# Side-chain changes in an antibody Fv modelled against ribosomal protein uL29

The target is large ribosomal subunit protein uL29 from the FCB group: MKSYEIRAMSLDEVRSELRDALEGISNLKFQLATKQLSDALRVRYARRNVARLKTILREHESGVRKLSASGPQREEDRQEARG

The starting antibody Fv, numbered sequentially along each chain, is: VH: QVQLQESGAELMKPGASVKLSCKTSGYIFIFSRIEWLKQRPGHGLEWVGEIQVLIGSAKYNEKFKGRATFTADTSSNMAYMQLSSLTTEDSAIYYCARNSISDPYGFPYWGQGTSVTVSS VL: DIVMTQSPSSLSVSAGEKVTLSCKSSQSVYDSKHKTDLLAWYQQKPGQAPKLLIYGASSRYSGVPDRFTGSGSGTDFTLTISSVQAEDLAVYYCQNFYRSPFTFGAGTKLELK

Here is the predicted structure of the unmutated complex.
């Protein structure tokens, strides 16, 4: 996915996408370790997209290029952890 | 904006196979679970199964195991469902939906649905 | 499979009324990892795909109006619409999101009098 397409996502979407990417790579590494089928090219491609997501989050956090914020989704995400 | 665009309506005969497509945009496709769902009039929604795109693994509802096959093409951001040995009970609207790998949001993004009609 | 039972099957209401829709699961959908009930509510208008309203039993998805409230836990869940508007006329589905197969209730049809 191209960086300009990622920059069209909201802050919450980029954060959610990064969580999904990290979980997905972890699952892929587990499949490699147990000799379940895995494509090494997929690992490299996935890592490149993680780097793009991290760079775009860093630009947002530094103020260089801000992402749009989602509305009520941020409040709902805070409420999902019921203590 | 996340979008899932499904293929057009299909008119099929019993015993045939159909291949439905779901084109995604607005998210990084390889980090998706793509869900497939069936909706017949009067029968509500039924989960057909899912594919986790990055690892290439699929899960099927046992009702469809052996007849449904999920694939994904990361070069075109396309997910596919093939359903074989069609009967009139397979006449339905079929949806693709996107699910998060890590977050328990349910199915927040759906395609518009593909109508499949199976008649003799 | 987790069976999802919705009631009533249909409801006829006037604009502005408060409505309450029930969903019961045949077993708990509580997930200890996420510390929430993995129960979702969807709205489906004629000719359209379902639209996510509520996840985690009580969390509103982005862009969903405040008049929609999810509640309940364990096996008993409720969707409340505090003041029904004409645009809320639809079929409402609850969904088990805890274990595959991800099963749906039969739906509650909300109609205008």
């Amino acid at each position: 996915m191209k960086s300009y397409e990622i920059r069209a996502m909201s802050l919450d979407e980029v954060r959610s996408e990064l969580r999904d990417a990290l979980e997905g790579i972890s699952n892929l590494k587990f499949q490699l370790a147990t000799k379940q089928l895995s494509d090494a090219l997929r690992v490299r491609y996935a890592r490149r997209n993680v780097a793009r997501l991290k760079t775009i989050l860093r630009e947002h956090e530094s103020g260089v290029r801000k992402l749009s914020a989602s509305g009520p989704q941020r409040e709902e995400d805070r409420q999902e952890a019921r203590g | 904006q996340v979008q899932l665009q499904e293929s057009g309506a299909e008119l099929m005969k019993p015993g045939a196979s159909v291949k439905l497509s779901c084109k995604t945009s607005g998210y990084i496709f390889i980090f998706s679970r793509i869900e497939w769902l069936k909706q017949r009039p009067g029968h509500g929604l039924e989960w057909v199964g899912e594919i986790q795109v990055l690892i290439g693994s699929a899960k099927y509802n046992e009702k469809f195991k052996g007849r449904a096959t999920f694939t994904a093409d990361t070069s075109s951001n396309m997910a596919y469902m093939q359903l074989s040995s069609l009967t009139t009970e397979d006449s339905a609207i079929y949806y693709c939906a996107r699910n998060s790998i890590s977050d328990p949001y349910g199915f927040p993004y759906w395609g518009q649905g593909t109508s499949v009609t199976v008649s003799s | 499979d987790i069976v999802m039972t919705q009631s009533p099957s249909s409801l006829s209401v006037s604009a502005g009324e408060k409505v309450t829709l029930s969903c019961k699961s045949s077993q708990s959908v509580y997930d200890s990892k996420h510390k929430t009930d993995l129960l979702a509510w969807y709205q489906q208008k004629p000719g359209q795909a379902p639209k996510l309203l509520i996840y985690g039993a009580s969390s509103r998805y982005s862009g969903v109006p405040d008049r929609f409230t999810g509640s309940g836990s364990g096996t008993d869940f409720t969707l409340t619409i505090s003041s029904v508007q004409a645009e809320d006329l639809a079929v409402y589905y609850c969904q088990n999101f805890y274990r595959s197969p991800f099963t749906f209730g039969a739906g509650t049809k909300l109609e205008l009098k």

Every structure here is predicted, and every binding outcome is calculated from those models rather than measured.

## Trial 1: heavy I30D and R98N

Heavy I30D with R98N scores far below the starting design. Heavy I30 in CDR-H1 rests against target Y45 and A46, while heavy R98 in CDR-H3 forms salt bridges with target E17 and D20. The variant cannot be placed reliably on the target. Removing a positive charge beside those acids is a plausible cause, but the two changes are not tested separately.

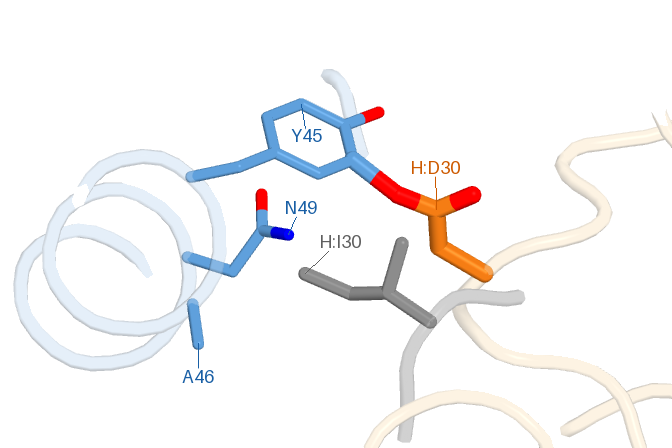
Heavy I30D near target Y45, A46 and N49, with the old side chain gray, the new one orange and target residues blue. Here and below, any dashes link polar atoms that lie close in one sampled model; the text counts only contacts that most of the models share.

## Trial 2: heavy Y109L

Heavy Y109L leaves predicted affinity about the same and is not kept. This CDR-H3 tyrosine only grazes target E13, and leucine makes no consistent contact. The pose shifts, bringing heavy F31 against target D20 and letting heavy S102 hydrogen bond to the backbone of target R19. The tyrosine ring appears to contribute little.

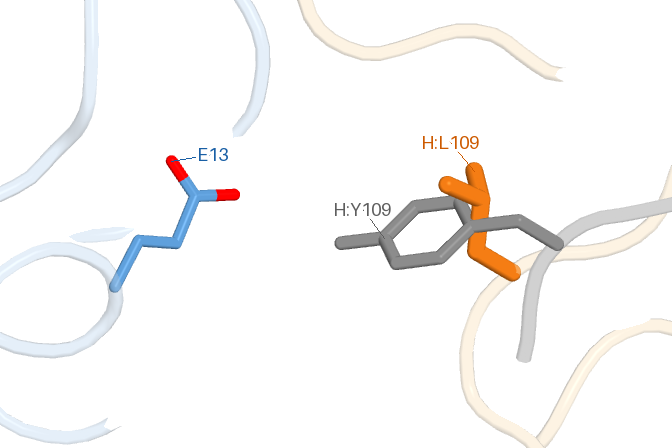
Heavy Y109L beside target E13.

## Trial 3: light T36E

Light T36E ranks about level with the starting design, which stays in place. Neither side chain at this CDR-L1 position holds on to the target. Elsewhere, heavy F31 gains contact with target D20 and heavy D103 and Y105 gain contacts with target R19, while heavy Y27 leaves target E13 and E17. These gains and losses may cancel.

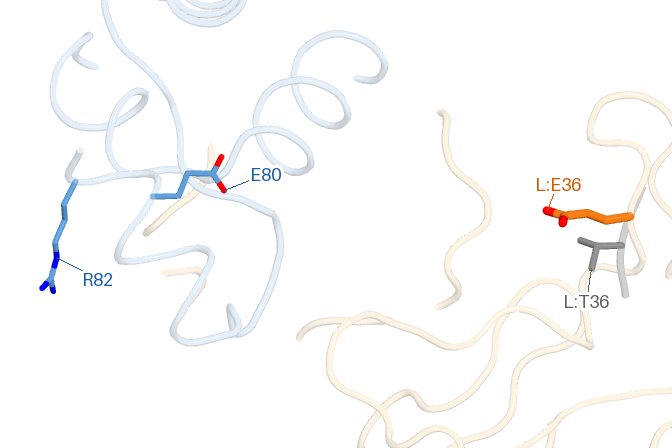
Light T36E with target E80 and R82.

## Trial 4: heavy I30E and D103E

With heavy I30E and D103E, predicted affinity is essentially unchanged, and neither is adopted. Heavy E30 trades contact with target Y45 and A46 for a hydrogen bond to target N49. In CDR-H3, heavy E103 keeps the salt bridge to target R19 and no longer crowds the like-charged target D20, but loses the hydrogen bond to target S16.

Heavy F31 gains target D20, while heavy Y27 and V53 lose their contacts with target E13, E17 and R42. Overall, this looks like an even exchange.

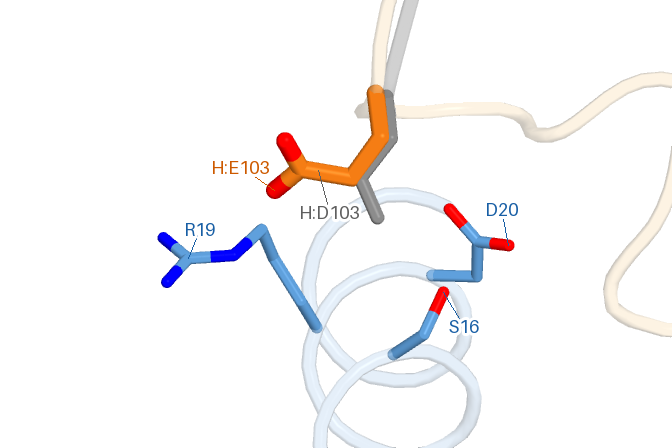
Heavy D103E among target S16, R19 and D20.

## Trial 5: heavy I28F and I55T

Heavy I28F with I55T is favored by the calculation and becomes the best design so far. In CDR-H1, phenylalanine keeps isoleucine's contacts with target M1, I6, N49 and L53 and also reaches target E17, so the larger ring may fill this partly hydrophobic site better.

In CDR-H2, heavy T55 stays against target N27 and L28, and its backbone now hydrogen bonds to target Q31. Heavy F31 also gains contact with target D20. Either change could account for the improvement, and both are carried forward.

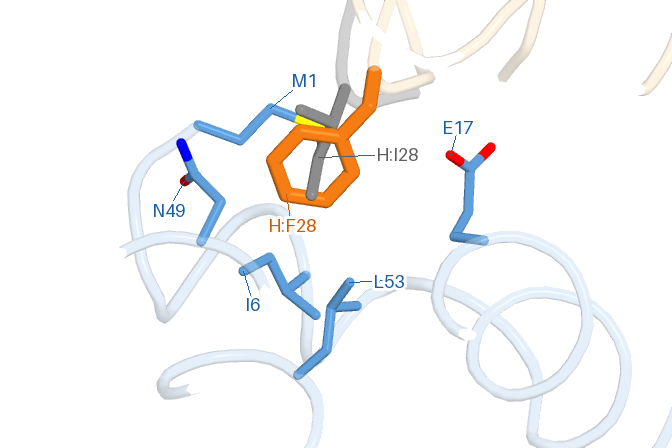
Heavy I28F surrounded by target M1, I6, E17, N49 and L53.

## Trial 6: heavy F31L and L54V

Predicted affinity decreases sharply with heavy F31L and L54V. In the best design so far, heavy F31 lies against target D20, A21, A46 and N49. Heavy L54, in CDR-H2, meets target G24, L28 and R42, with a backbone hydrogen bond to R42. The variant has no dependable binding mode, perhaps because shrinking both side chains leaves the helical surface poorly filled.

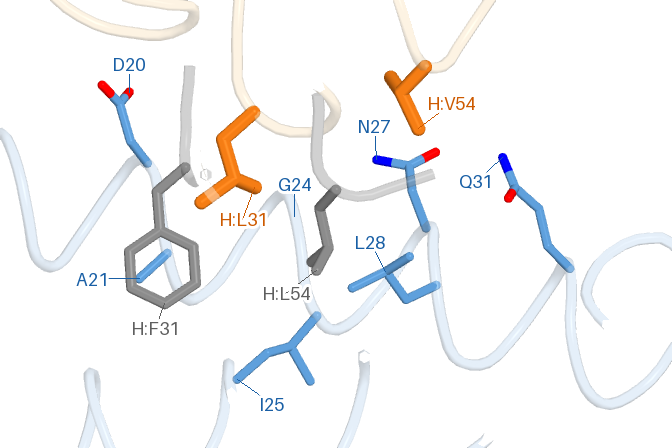
Heavy F31L and L54V with target D20, A21, G24, I25, N27, L28 and Q31.

## Trial 7: heavy F28H

Heavy F28H ranks far lower than the best design so far. Phenylalanine sits among target M1, I6, E17, N49 and L53, and with histidine the model settles on no trustworthy complex. Both isoleucine and phenylalanine are accommodated here, which suggests that the site needs a nonpolar side chain and that a polar ring is a poor substitute.

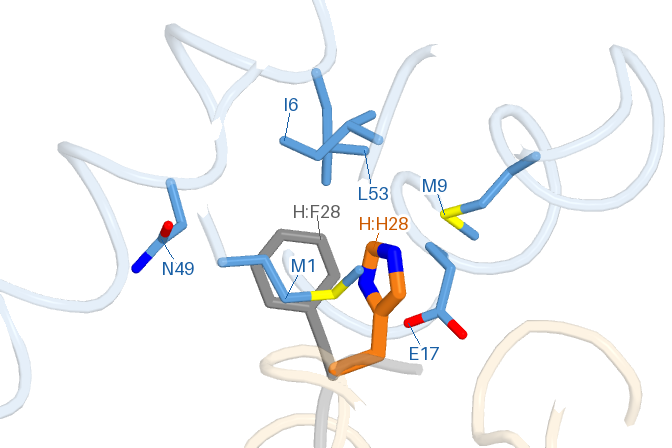
Heavy F28H, laid onto the earlier design's pose, with target M1, I6, M9, E17, N49 and L53.

## Trial 8: heavy F28W and F31H

The calculation strongly disfavors heavy F28W with F31H. These replace the rings facing target M1, I6 and L53 on one side and target A21 and A46 on the other, and the variant's placement is uncertain. Tryptophan may be too bulky, histidine too polar, or both.

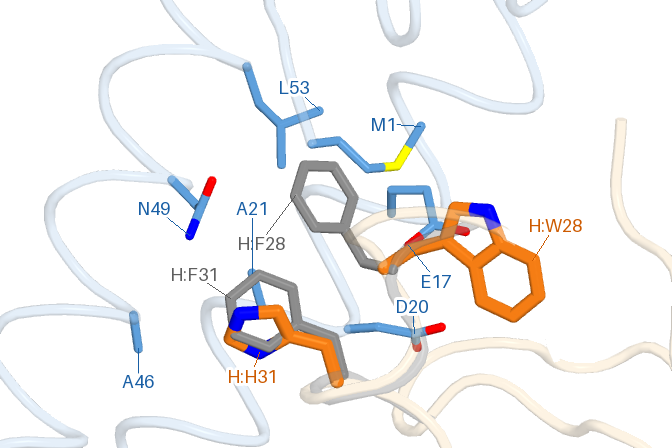
Heavy F28W and F31H, laid onto the earlier design's pose, with target M1, E17, D20, A21, A46, N49 and L53.

## Trial 9: heavy Q52S

Heavy Q52S scores below the best design so far. This CDR-H2 glutamine only brushes target G24 and N27, and the shorter serine loses steady contact. Heavy T55 also leaves target N27 and L28, and heavy F28 leaves target I6. New hydrogen bonds from heavy Y109 to target E13 and from light S62 to the target G71 backbone apparently do not compensate. Glutamine may help seat its neighbors.

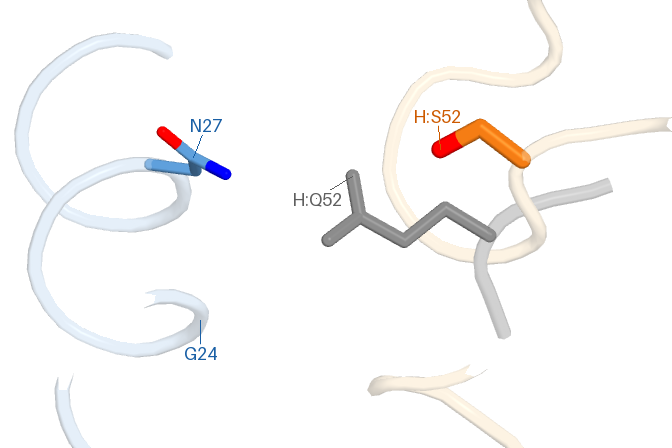
Heavy Q52S near target G24 and N27.

## Trial 10: heavy S102E and D103Q

Heavy S102E with D103Q brings a large decrease in predicted affinity. Heavy S102 hydrogen bonds to target D20 through both side chain and backbone, and heavy D103 pairs with target R19 and hydrogen bonds to target S16. No reliable complex emerges for the variant. Glutamate would put a negative charge beside target D20, while glutamine cannot form the salt bridge, so both are plausible liabilities.

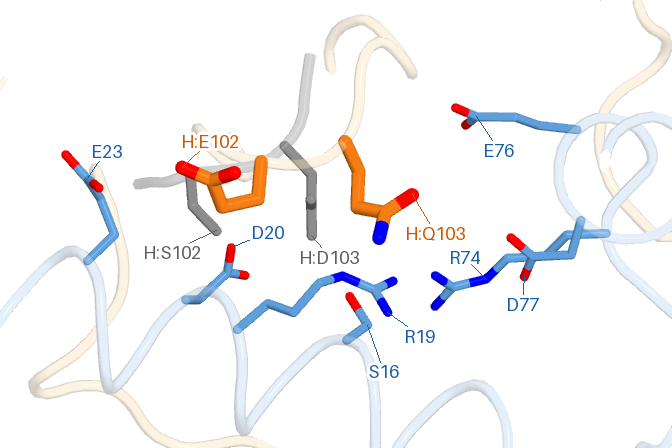
Heavy S102E and D103Q with target S16, R19, D20, E23, R74, E76 and D77.

## Trial 11: heavy G26P and light S62V

Heavy G26P with light S62V ranks lower than the best design so far. In CDR-H1, a faint contact with target M1 gives way to an equally faint one with target E5. In CDR-L2, valine makes firmer contact with target loop residue G71 than serine does.

However, heavy F28 loses target L53, and heavy T55 keeps only a packing contact with target Q31 in place of its hydrogen bond. Proline may restrict the backbone leading into heavy F28, though its effect is not isolated.

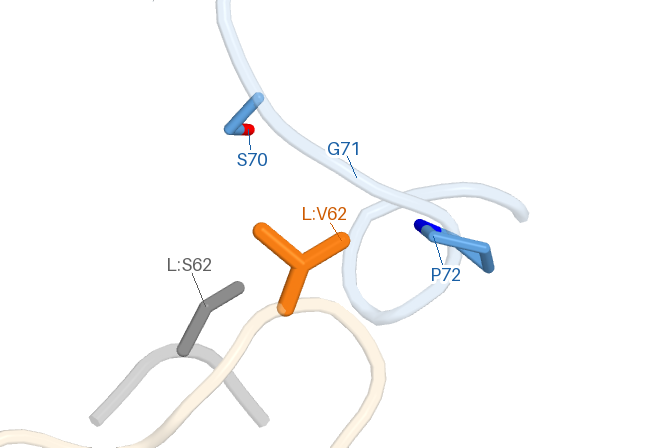
Light S62V beside target S70, G71 and P72.

## Trial 12: heavy L54V and D103N

Heavy L54V with D103N is disfavored by the calculation. Valine retains target G24, L28 and the backbone hydrogen bond to target R42, but no longer packs against that arginine. Neutral asparagine loses the salt bridge to target R19 and only skims target S16, R19 and D20. Heavy T55 gains some contact with target Q31.

Either loss could explain the decline. The drop is smaller than in trial 6, which shares L54V, hinting that F31L contributes there.

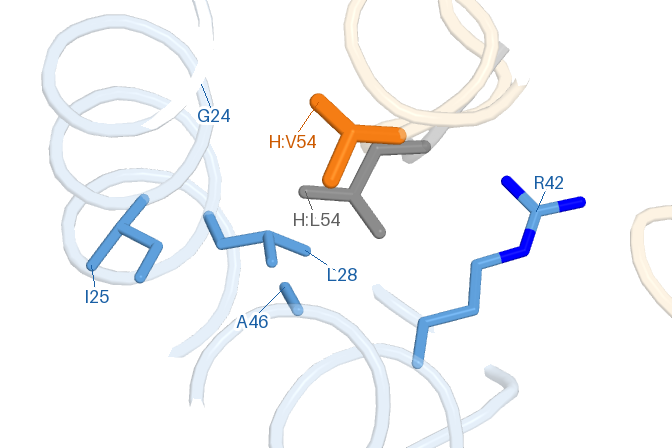
Heavy L54V with target G24, I25, L28, R42 and A46.

## Trial 13: heavy L54P and D103Y

Predicted affinity falls steeply with heavy L54P and D103Y, and the model cannot position the variant with confidence. Proline could distort the CDR-H2 backbone that hydrogen bonds to target R42. Tyrosine removes the charge that pairs with target R19 and adds bulk. Their shares of the loss cannot be separated.

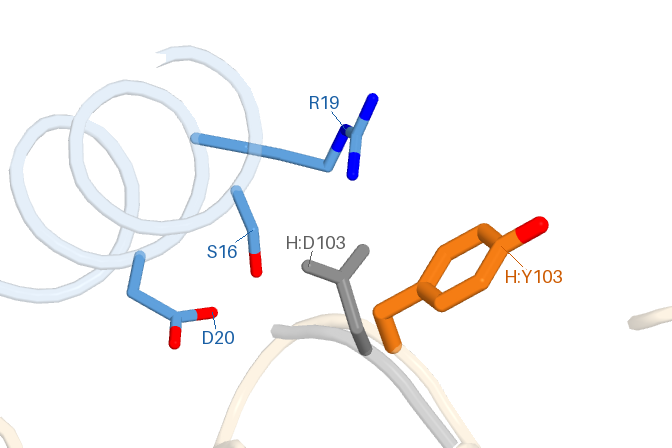
Heavy D103Y near target S16, R19 and D20.

## Trial 14: heavy S100G and Y109K

Heavy S100G with Y109K scores far below the best design so far and gives no credible docking arrangement. Glycine removes the hydroxyl that hydrogen bonds to target D20 and may loosen CDR-H3. Heavy Y109 has only a glancing contact with target E13 and tolerates leucine in trial 2. That makes S100G the likelier cause, although lysine could have its own cost.

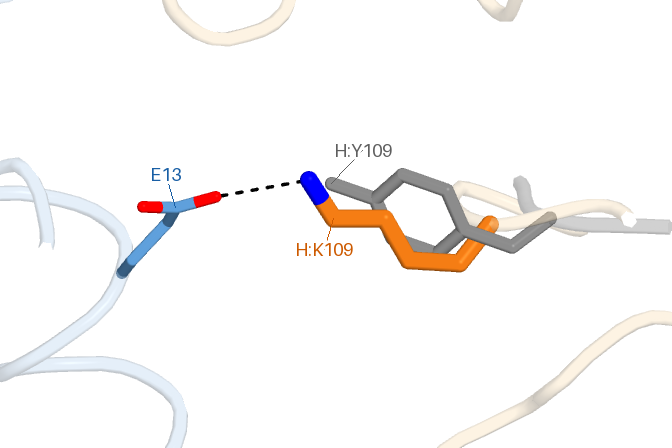
Heavy Y109K beside target E13.

## Trial 15: heavy I30E and S102A

Predicted affinity increases with heavy I30E and S102A, giving a new best design so far. Heavy E30 exchanges contact with target Y45 for a hydrogen bond to target N49. Heavy A102 gives up serine's side-chain hydrogen bonding but keeps a backbone bond to target D20, and nestles against target R19 and E23.

The heavy F28 backbone now hydrogen bonds to target E17 and heavy I101 reaches target G24, while heavy D103 loses its bond to target S16. Since I30E is also part of the neutral pair in trial 4, alanine may be the difference, but the backgrounds differ and neither change is tested alone. Both are kept.

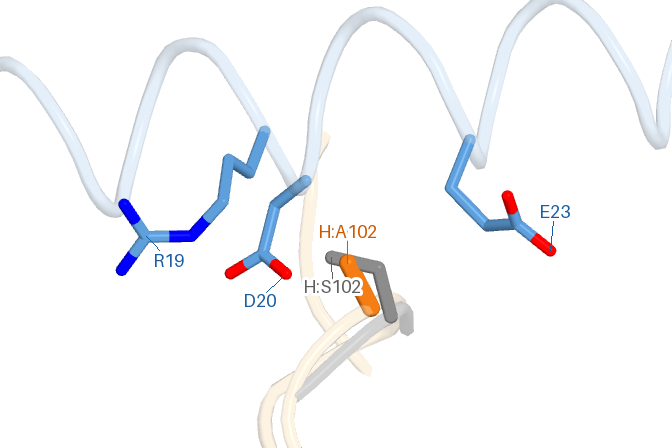
Heavy S102A with target R19, D20 and E23.

## Trial 16: heavy G56E

Heavy G56E ranks higher than the best design so far and is carried forward. Glycine at this CDR-H2 position makes no lasting contact, and glutamate comes only into marginal contact with target R42. Attraction between the opposite charges is a reasonable inference, but no salt bridge is modelled, so the contacts do not fully explain the gain.

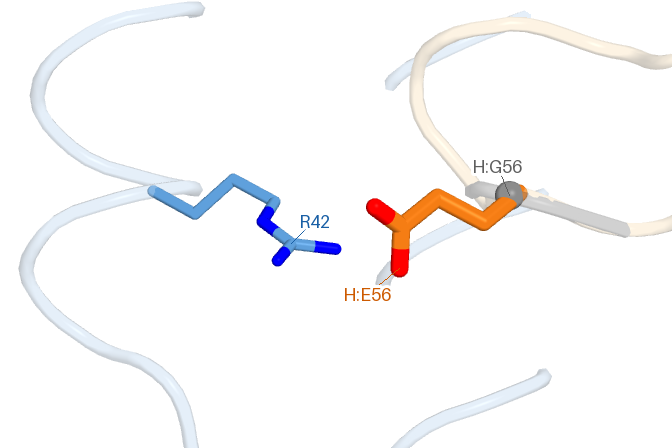
Heavy G56E near target R42.

## Trial 17: heavy E30P and D103Y

The calculation heavily disfavors heavy E30P with D103Y, leaving the binding mode unresolved. Proline removes the side chain that hydrogen bonds to target N49 and constrains CDR-H1, while tyrosine again forfeits the salt bridge to target R19. D103Y now appears in two large losses, though always with a proline change elsewhere.

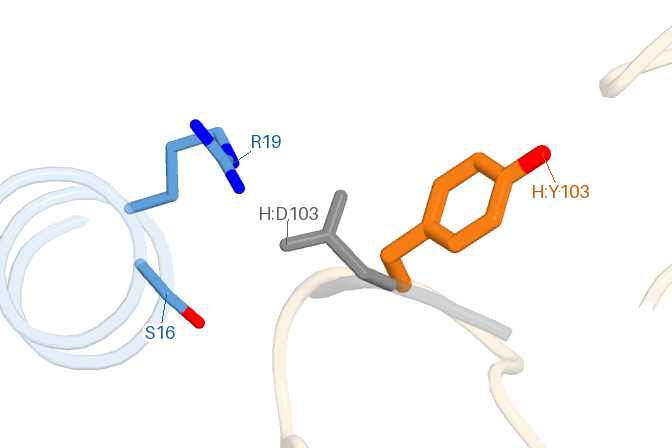
Heavy D103Y, laid onto the earlier design's pose, with target S16 and R19.

## Trial 18: heavy G26S and L54K

Heavy G26S with L54K ranks far lower than the best design so far, with no convincing placement on the target. Heavy G26 is only at the fringe of target M1 and M9, whereas heavy L54 sits among target G24, I25, L28, R42 and A46. Lysine would bring a positive charge into a mostly nonpolar patch beside an arginine. That seems the larger problem, though losing glycine's flexibility may also matter.

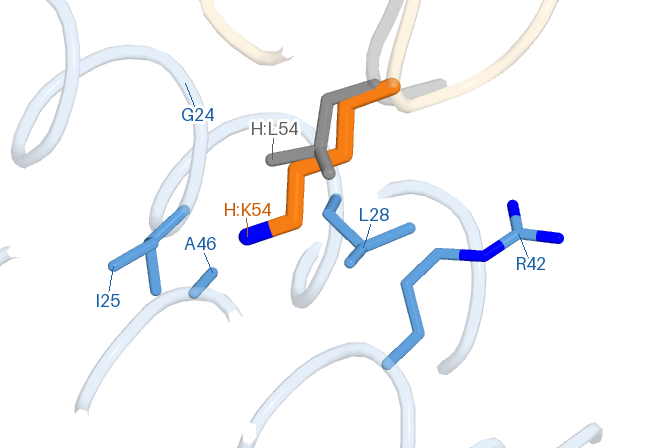
Heavy L54K, laid onto the earlier design's pose, with target G24, I25, L28, R42 and A46.

## The best design and what the target wants

The best design overall comes from trial 16 and carries heavy I28F, I30E, I55T, G56E and S102A. It scores far above the start, and its interface is predicted with confidence.

Its sequence is: VH: QVQLQESGAELMKPGASVKLSCKTSGYFFEFSRIEWLKQRPGHGLEWVGEIQVLTESAKYNEKFKGRATFTADTSSNMAYMQLSSLTTEDSAIYYCARNSIADPYGFPYWGQGTSVTVSS VL: DIVMTQSPSSLSVSAGEKVTLSCKSSQSVYDSKHKTDLLAWYQQKPGQAPKLLIYGASSRYSGVPDRFTGSGSGTDFTLTISSVQAEDLAVYYCQNFYRSPFTFGAGTKLELK

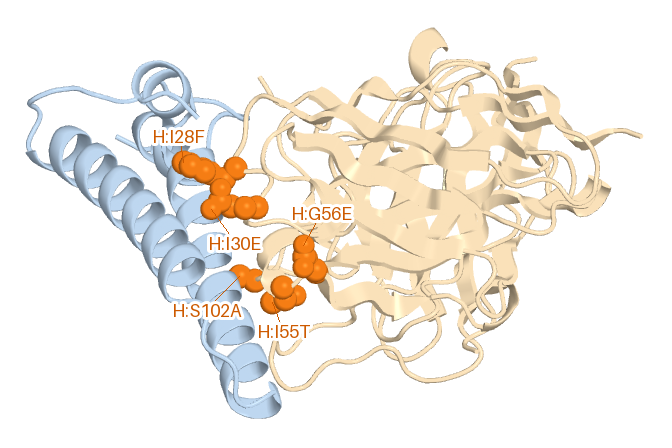
The final complex, with the target pale blue, the binder pale orange and the side chains that differ from the start as orange spheres.

The predictions favor a heavy-chain interface with nonpolar anchors on the target's helices: heavy F28 against target M1, I6 and L53, heavy F31 against target A21 and A46, and heavy L54 against target I25 and L28. Around them, the preferred design is polar, with heavy E30 bonding to target N49, heavy Q52 and T55 at target N27 and Q31, and heavy E56 near target R42.

In CDR-H3, the models favor matching the target's charges, with heavy R98 opposite target E17 and an acid at heavy 103 opposite target R19, which heavy Y105 also hydrogen bonds. Target D20 is held by heavy S100 and the backbones of heavy I101 and A102, with a small, uncharged side chain preferred at heavy 102.

The predictions argue against histidine at heavy 28 and against shortening heavy Q52 to serine. Paired changes give less certain warnings against shrinking or charging the nonpolar anchors, removing the charges at heavy 98 and 103 or the hydroxyl at heavy 100, placing an acid beside target D20, and putting proline into the contact loops.